# Swapping residues in an antibody against Csx16

The target was Csx16, a CRISPR-associated protein from Piscirickettsiaceae. The starting antibody Fv sat over a target loop, the strands beside it and nearby helices. All complexes were modeled, and every binding outcome is a prediction drawn from them rather than a measurement.

Target sequence: MSTLLVTRHVGTIDWLERQGFRVEKVLQHLDIDSVLTGDKVVGNLPIQLAAEVCEKGGRYFHLEVAVPFEYRGKELSAELLDEFNAQISEFKITRVVDGA

Starting design: VH: EVQLQESGPGLAKPSQTLSLTCSVTGSLTTSSILNWIRKFPGNKLEYMGYINYYEFTFYNPSLKSQISITRDTSKNHYYLQLNSVTTEDTATYYCARSVTKTGVFDVWGTGTTVTVSS VL: DIVLTQSPASLPVSLGQRATISCRASKSLLLSSKNYLHWYQQKPGQPPKPLIYLASNLESGVPARFSGSGSGTDFTLNIHPVEEEDAATYYCQHAYSYPYTFGGGTKLEIK

The predicted pose of the binder on its target:
């Protein structure tokens, strides 16, 4: 069981550790085939990928942050994440399967 | 208002497992971090570790694999287990909430004293 | 681990005088323009009480006679004027990274 952070923002590690989320691996992209039951995945995944994490018995933690327009595309430090009121929430995401 | 209260056995013998409980009154937020700190005879403080709302943990490497921190969400209780204690584990044990942005311990329990002796 | 060295270990002071307590860190505690150093007061039979966070910010309800200063590796807690209820042990604590550590304490005694 591993804690995986999926981010393109290298400063997120420091912020997460201050929130009490110990991170074991940092990835820019999640390889869904490598996710094991009991893995903890933190990031801003597309909702279908987050649902696949949950389907595999993983736990998904979503980083919620409203990035102001003037900071789009810029590297976010731990201090900026605090300033922007970043939050972490656990989600259980289930795809509704159409019987079609 | 958040209040914390530790409880424990008071006495333990060397080689035993020490089990302590932190009872929480009030609501901790999902970003709350619950920490264990102990104070030795001679007034030295040692940070032991934390558990967050989602049960992520950190343990001070100085305690190696002796320590375990868990929680029971239904009871709003937090637990410290310390294996294979020695007389050097004699201390007053505190649970404390830390403020995540700063790491300051803003709420402390009253402490519970454990004496480890033959 | 970051080592915090407090001095003096024991500080006798007369009522009304200034008490000055030093905390020195083995590594800079400055991160993104904030100093992750906190001060606590502990009286016998009580848990520690936060006084100052991030080097210089007073906690709510703490009298203005307490002040903190310093940056990087050198930090100071000042109490002026010292009052009878200030007899206690004072600790610094860093929150730069885990594990957090504490200074060895300074026992303030009223002469």
């Amino acid at each position: 069981m591993s804690t995986l952070l999926v981010t393109r923002h290298v400063g997120t590690i420091d912020w997460l550790e201050r929130q009490g989320f110990r991170v074991e691996k940092v990835l820019q992209h999640l390889d869904i085939d490598s996710v094991l039951t009991g893995d903890k995945v933190v990031g801003n995944l597309p909702i279908q990928l987050a649902a696949e994490v949950c389907e595999k018995g993983g736990r998904y933690f979503h980083l919620e942050v409203a990035v102001p327009f003037e900071y789009r595309g810029k590297e976010l430090s731990a201090e900026l994440l605090d300033e922007f009121n970043a939050q972490i929430s656990e989600f259980k995401i289930t795809r509704v399967v159409d019987g079609a | 208002e958040v209040q914390l209260q530790e409880s424990g056995p008071g006495l333990a013998k060397p080689s035993q497992t020490l089990s302590l409980t932190c009872s929480v009154t009030g609501s901790l937020t999902t970003s709350s971090i619950l920490n264990w700190i102990r104070k030795f005879p001679g007034n030295k403080l040692e940070y032991m570790g934390y558990i967050n709302y989602y049960e992520f943990t950190f343990y001070n490497p100085s305690l190696k694999s002796q320590i375990s921190i868990t929680r029971d969400t239904s009871k709003n209780h937090y637990y410290l287990q310390l294996n294979s204690v020695t007389t050097e584990d004699t201390a007053t044990y505190y649970c404390a909430r830390s403020v995540t942005k700063t790491g300051v311990f803003d709420v402390w329990g009253t402490g519970t004293t454990v004496t480890v002796s033959s | 681990d970051i080592v915090l060295t407090q001095s003096p270990a024991s500080l006798p002071v007369s009522l009304g005088q200034r008490a000055t307590i030093s905390c020195r860190a083995s590594k800079s505690l400055l991160l993104s323009s904030k100093n992750y150093l906190h001060w606590y007061q502990q009286k016998p039979g009580q848990p520690p009480k936060p006084l100052i966070y991030l080097a210089s910010n007073l906690e709510s309800g703490v009298p203005a006679r307490f002040s903190g200063s310093g940056s990087g590796t050198d930090f100071t807690l000042n109490i002026h004027p010292v009052e009878e209820e200030d007899a206690a042990t004072y600790y610094c604590q860093h929150a730069y990274s885990y594990p957090y550590t504490f200074g060895g304490g300074t026992k303030l005694e009223i002469k």

Antibody residues are labeled VH or VL and numbered sequentially along each chain; unlabeled residues belong to the target. Each candidate was built from, and compared with, the best design so far.

## 1. VH p.Phe56Tyr

In CDR-H2, VH Phe56 lay against target Thr3, Phe21, Lys40 and Phe61. With tyrosine there, the candidate was predicted to bind much more weakly and was dropped. No reliable pose emerged, but this largely nonpolar patch may have had no room or partner for a hydroxyl.

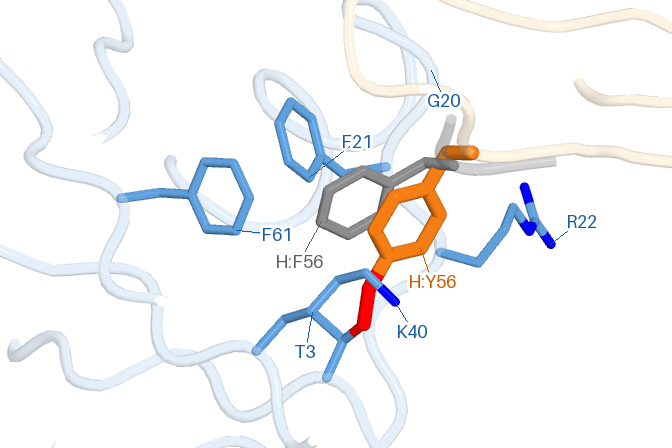
VH p.Phe56Tyr, with the old side chain gray, the new one orange and target residues, including Phe21, Lys40 and Phe61, blue. In every panel, a dashed line is a polar contact in that particular model; some don't hold up in repeat predictions, and the text doesn't count them.

## 2. VH p.Asn52Ser + VL p.Tyr36Ser + VL p.Ser97Arg

VH Asn52 hydrogen-bonded to the Gly20 backbone, VL Tyr36 rested on Arg18, and VL Ser97 had no lasting target contact. Computed binding went down, and the swaps were discarded. VH Ser52 only grazed Gly20, neither new VL residue engaged the target, and VH Thr100 lost its hydrogen bond to Gln19. The smaller serines may have left gaps.

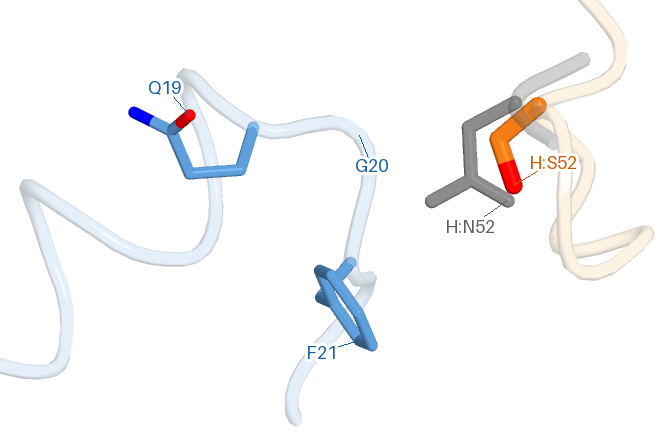
VH p.Asn52Ser beside target Gln19, Gly20 and Phe21.

## 3. VH p.Glu55Tyr + VH p.Lys101Glu + VL p.Tyr98Lys

VH Glu55 brushed Lys40, VH Lys101 lay against Asp82, and VL Tyr98 skimmed Glu17 and Arg18. This candidate was a far poorer predicted binder and was set aside. Its placement was uncertain. Glutamate near Asp82 could have caused repulsion, although all three swaps altered charge.

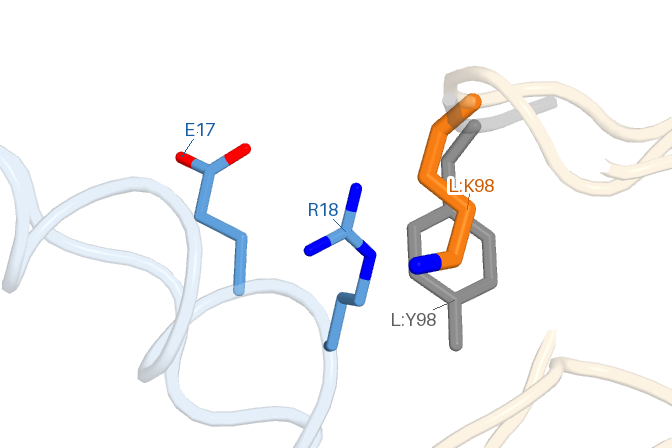
VL p.Tyr98Lys, laid onto the earlier design's pose, near target Glu17 and Arg18.

## 4. VH p.Asn52Phe

An aromatic ring replaced the amide bonded to the Gly20 backbone. Computed binding stayed about level, so asparagine remained. VH Phe52 contacted Gln19, Gly20 and Phe21, and this broader packing may have offset the hydrogen bonds lost here and at VH Thr100.

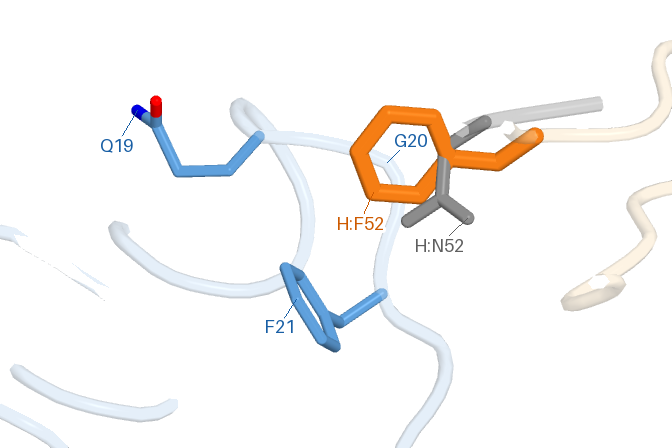
VH p.Asn52Phe with target Gln19, Gly20 and Phe21.

## 5. VH p.Tyr54Met

VH Tyr54 of CDR-H2 touched Phe21, Phe61, Ser89 and Glu90. It hydrogen-bonded to the Glu90 backbone and, through its own backbone, to Arg59. The methionine candidate was predicted to bind more tightly and became the best design so far.

VH Met54 gave up those bonds but kept Phe21, Phe61 and Ser89, while neighboring VH Tyr53 reached Phe21 and bonded to the Ile88 backbone. A flexible hydrophobic side chain may have let the loop settle differently.

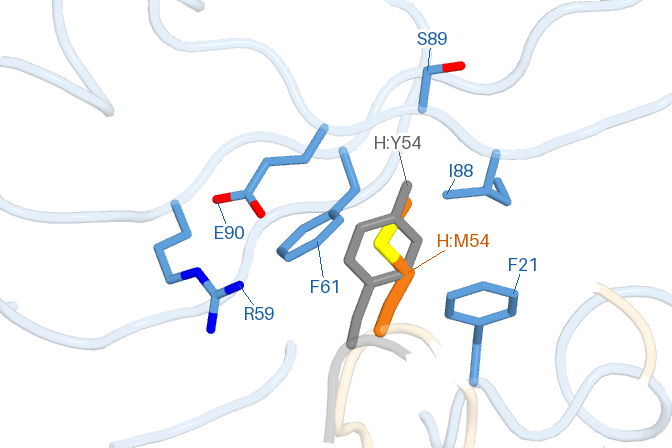
VH p.Tyr54Met among target Phe21, Phe61, Ile88, Ser89 and Glu90.

## 6. VL p.Leu31Phe

In CDR-L1, VL Leu31 scarcely reached Arg18. Computed binding went up with phenylalanine, and the swap was carried forward. The ring lay against Arg18, Ala78 and Glu79, probably covering helical surface that leucine could not span. Contacts shifted elsewhere too: VH Tyr50 gained a hydrogen bond to the Phe21 backbone and VH Met54 one to Arg59, while VH Asn52 and VH Tyr53 lost some contact.

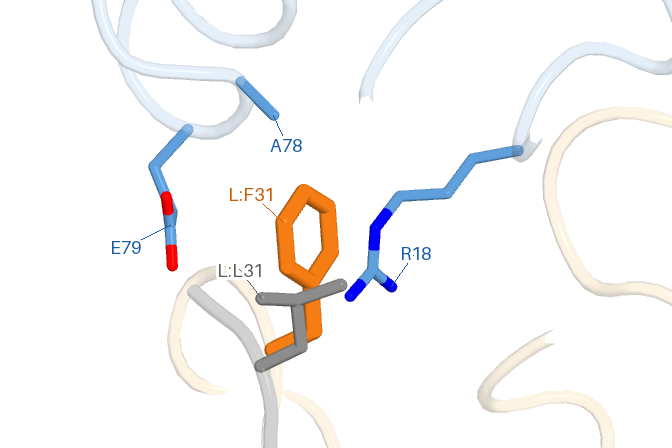
VL p.Leu31Phe near target Arg18, Ala78 and Glu79, with the old binder laid onto the new pose.

## 7. VH p.Thr100Gln

VH Thr100 of CDR-H3 rested against Gln19. The glutamine version was expected to bind about equally well and was not adopted. It hydrogen-bonded to the Gln19 backbone, apparently an even trade for the packing.

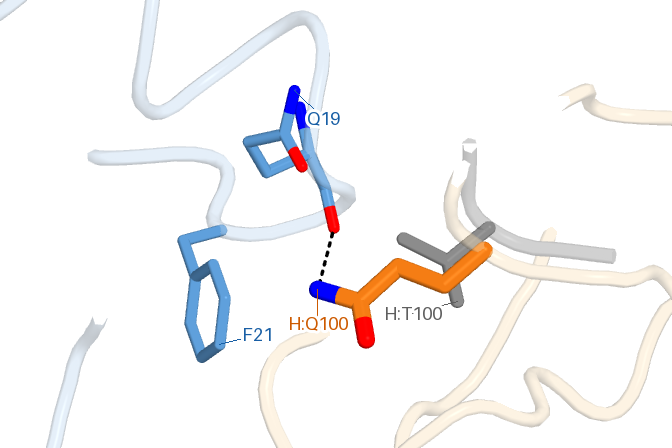
VH p.Thr100Gln beside target Gln19 and Phe21.

## 8. VH p.Ile33Gln + VH p.Met54Leu + VH p.Phe56Tyr

VH Ile33 lightly touched Gln19 and Gly20, while VH Met54 and VH Phe56 shared the patch around Phe21 and Phe61. Computed binding fell sharply, and the candidate was dropped. The model gave no dependable contacts. VH Tyr56, already unfavorable alone, could have been enough to explain the loss.

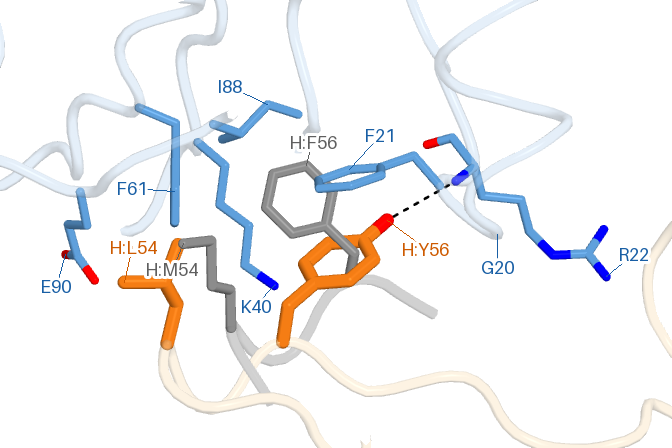
VH p.Phe56Tyr + VH p.Met54Leu around target Phe21, Lys40, Phe61 and Ile88.

## 9. VH p.Tyr50Ile + VH p.Asn52Ser + VH p.Phe58Met

These CDR-H2 residues held the target loop: VH Tyr50 bonded to the backbone of Gly20, Phe21 and Arg22, VH Asn52 to that of Gly20, and VH Phe58 leaned on Arg22. The candidate was expected to be a much weaker binder and went no further. It had no trustworthy pose, plausibly because hydrogen bonds and aromatic packing were removed together.

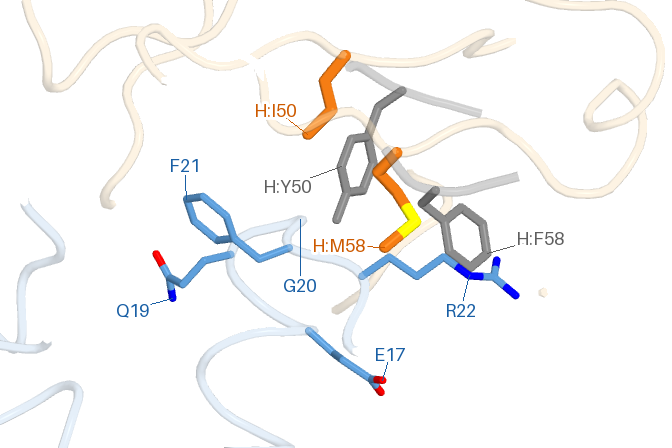
VH p.Tyr50Ile + VH p.Phe58Met along target Gly20, Phe21 and Arg22.

## 10. VH p.Ile33Pro

VH Ile33 of CDR-H1 made only glancing contact with Gln19 and Gly20. Proline gave a far poorer predicted binder and was rejected. It made no consistent target contact, and VH Tyr50 traded its bonds to the Gly20 and Phe21 backbone for one to Gln19. Proline's constrained backbone may have disturbed the support for that tyrosine.

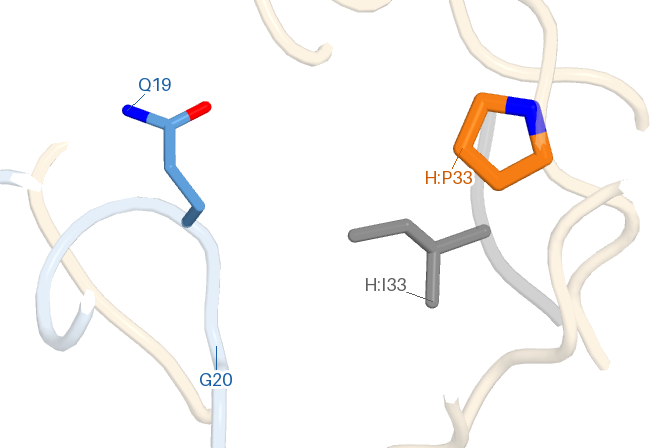
VH p.Ile33Pro near target Gln19 and Gly20.

## 11. VH p.Met54Phe + VH p.Thr100Gln + VH p.Lys101Arg

VH Met54 contacted Phe21, Phe61, Ile88 and Ser89, VH Thr100 touched Gln19, and VH Lys101 now only brushed Asp82. This candidate was expected to be a stronger binder, and all three swaps entered the best design so far.

VH Phe54 met Phe21, Phe61 and Glu90. VH Gln100 both lay against Gln19 and bonded to its backbone, while VH Arg101 grazed Gln19, Asp82 and Asn85. VL Ser32 gained a hydrogen bond to Asp82, and VH Glu55 lost a salt bridge to Arg59. Aromatic packing and the new bonds may have helped, but no single swap could be credited.

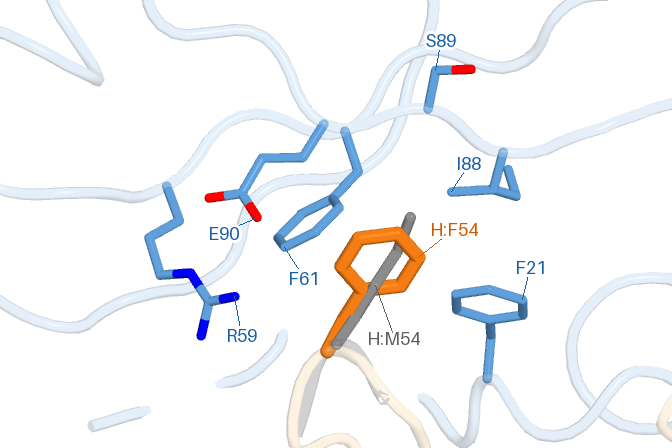
VH p.Met54Phe among target Phe21, Arg59, Phe61 and Glu90.

## 12. VH p.Phe54Tyr

The original tyrosine returned where VH Phe54 touched Phe21, Phe61 and Glu90. Predicted binding hardly changed, and phenylalanine stayed. Tyrosine made the same contacts, although VH Gln100 lost its bond to Gln19. The hydroxyl seemed tolerable here, so methionine's earlier advantage may have depended on its surroundings.

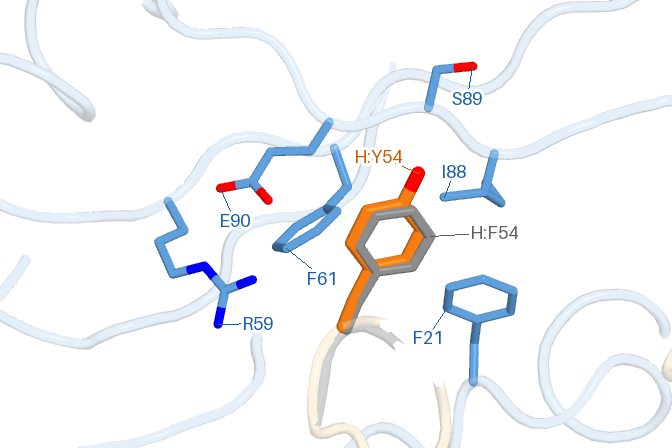
VH p.Phe54Tyr with target Phe21, Arg59, Phe61 and Glu90.

## 13. VL p.Phe31Leu

VL Phe31 by now spanned Arg18, Ala78, Glu79 and Asp82. With leucine restored, the candidate was predicted to bind more weakly, so the ring was retained. Leucine reached only Arg18 and Glu79, and contacts from VL Ser32 to Asp82 and VL Tyr96 to Arg18 diminished. The ring probably also steadied its neighbors against the helices.

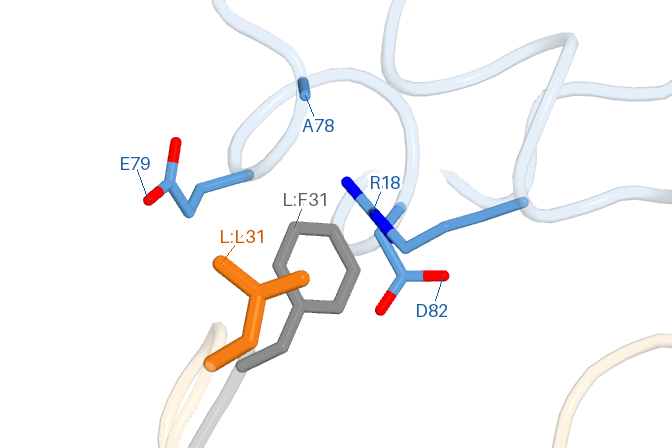
VL p.Phe31Leu beside target Arg18, Ala78, Glu79 and Asp82.

## 14. VH p.Phe56Trp + VH p.Gln100Ser + VL p.Tyr98Lys

VH Phe56 sat among Thr3, Phe21, Lys40, Val42 and Phe61, VH Gln100 held Gln19, and VL Tyr98 skimmed Glu17, Arg18 and Gly20. Computed binding went down steeply, and the swaps were abandoned.

VH Trp56 additionally reached Arg22 and Val23, VH Ser100 bonded to Gln19, and VL Lys98 bonded to the Glu17 backbone. However, VH Tyr50 lost its bonds to Phe21 and Arg22, and VH Glu55 its bond to Lys40. The bulkier ring may have gained contact by displacing its neighbors, though it was not tested alone.

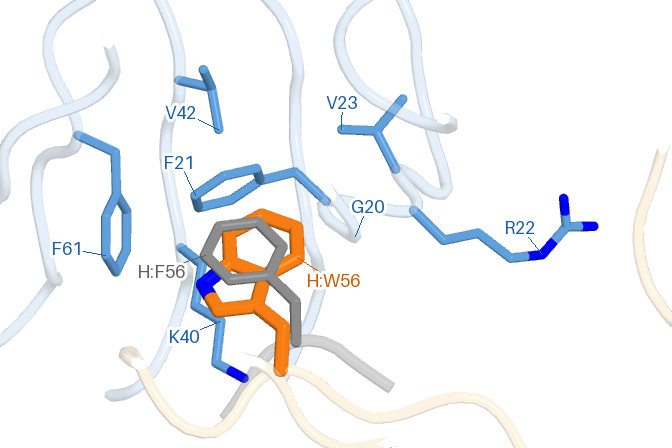
VH p.Phe56Trp among target Phe21, Arg22, Val23, Lys40, Val42 and Phe61.

## 15. VH p.Tyr50Leu + VL p.Ser32Lys + VL p.Tyr96Phe

Each old residue made hydrogen bonds: VH Tyr50 to the target loop's backbone, VL Ser32 to Asp82 and VL Tyr96 to Arg18. The result was a much poorer predicted binder, which was discarded. It could not be placed reliably, perhaps because every swap removed a bonding hydroxyl.

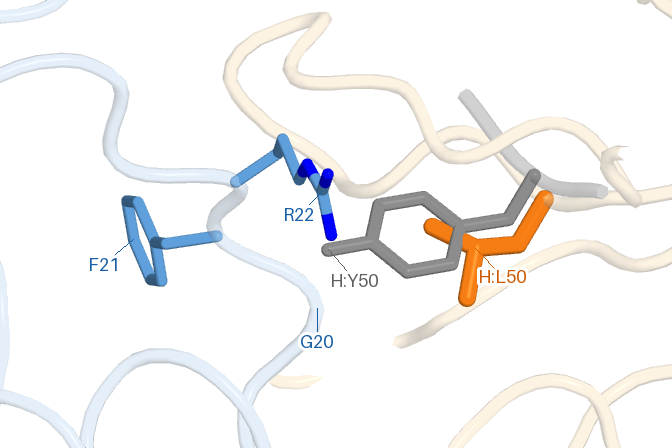
VH p.Tyr50Leu beside target Gly20, Phe21 and Arg22.

## 16. VH p.Glu55Asp

VH Glu55 bonded to Lys40 through its own backbone. Shortening the side chain left computed binding essentially unchanged, and glutamate was kept. Aspartate preserved that bond and added a salt bridge to Arg59, whose benefit may have been canceled by the cost of shedding water.

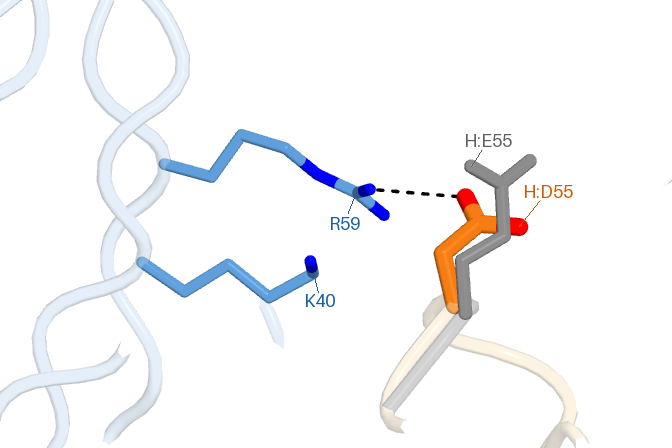
VH p.Glu55Asp with target Lys40 and Arg59.

## 17. VH p.Phe58Val

VH Phe58 lay against Arg22. The valine candidate was predicted to bind far more weakly and was dropped. Valine still touched Arg22, but VH Tyr50 lost its bond to that residue's backbone, and a regained salt bridge from VH Glu55 to Arg59 did not compensate. A broad ring probably supported the arginine better than a short, branched side chain.

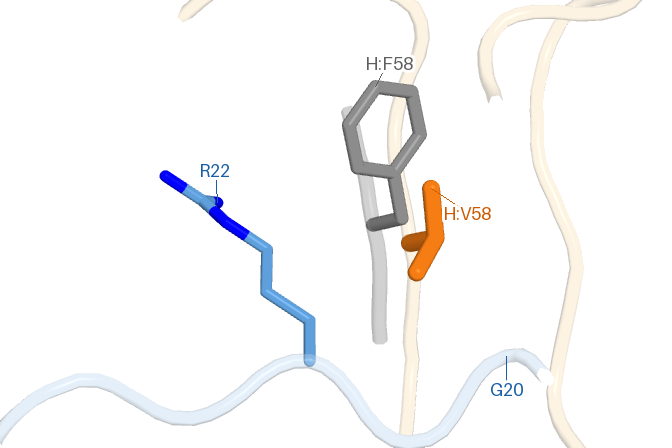
VH p.Phe58Val near target Gly20 and Arg22.

## 18. VH p.Tyr50Leu + VH p.Phe56Asp + VH p.Thr57Ile

VH Tyr50 bonded to the target loop, VH Phe56 occupied the patch around Phe21 and Phe61, and VH Thr57 grazed Arg22. Expected to be a much weaker binder, this candidate was not kept. No convincing pose was found. Losing the tyrosine's bonds and placing a charge against nonpolar surface were both plausible causes.

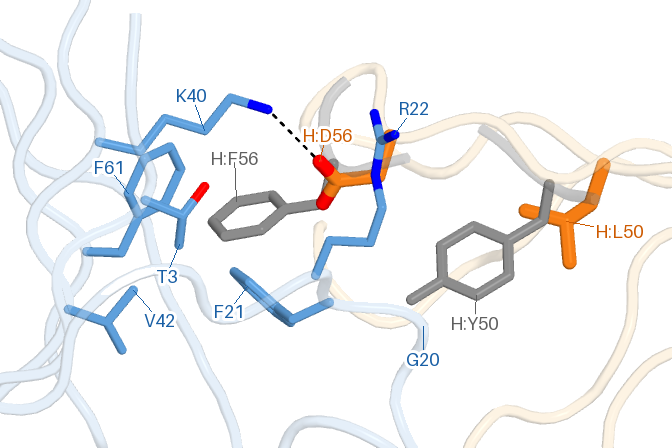
VH p.Phe56Asp + VH p.Tyr50Leu around target Gly20, Phe21, Val42 and Phe61.

## The final design and what Csx16 wants

Candidate 11 was the best overall and was predicted to bind far more tightly than the start, with a confidently modeled interface. Its net changes were VH p.Tyr54Phe + VH p.Thr100Gln + VH p.Lys101Arg + VL p.Leu31Phe.

Final design: VH: EVQLQESGPGLAKPSQTLSLTCSVTGSLTTSSILNWIRKFPGNKLEYMGYINYFEFTFYNPSLKSQISITRDTSKNHYYLQLNSVTTEDTATYYCARSVQRTGVFDVWGTGTTVTVSS VL: DIVLTQSPASLPVSLGQRATISCRASKSLLFSSKNYLHWYQQKPGQPPKPLIYLASNLESGVPARFSGSGSGTDFTLNIHPVEEEDAATYYCQHAYSYPYTFGGGTKLEIK

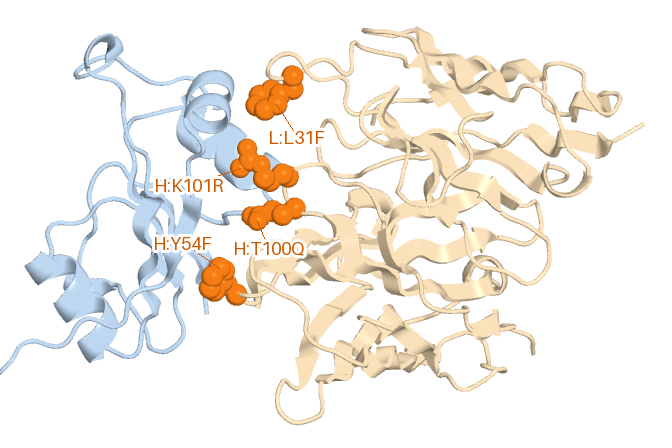
The final complex, with the target pale blue, the binder pale orange and side chains that differ from the start as orange spheres.

The predictions favored an interface carried by CDR-H2: VH Tyr50 bonding to the backbone from Gly20 to Arg22, VH Phe58 against Arg22, and VH Phe56 on the patch around Phe21 and Phe61. VH position 54 shared that patch more permissively, accepting methionine, phenylalanine or tyrosine. On the helices, phenylalanine was preferred to leucine at VL position 31 in both directions of the swap. VL Ser32, VL Tyr96 and VH Gln100 supplied hydrogen bonds, though none was shown to help by itself.

The predictions argued against tyrosine at VH position 56, valine at VH position 58 and proline at VH position 33. Replacing VH Tyr50, or putting tryptophan or aspartate at VH position 56, also fared badly, but was tried only in combinations. An added hydrogen bond or salt bridge alone brought no clear predicted gain; the favored designs extended their packing while keeping hold of the target loop's backbone.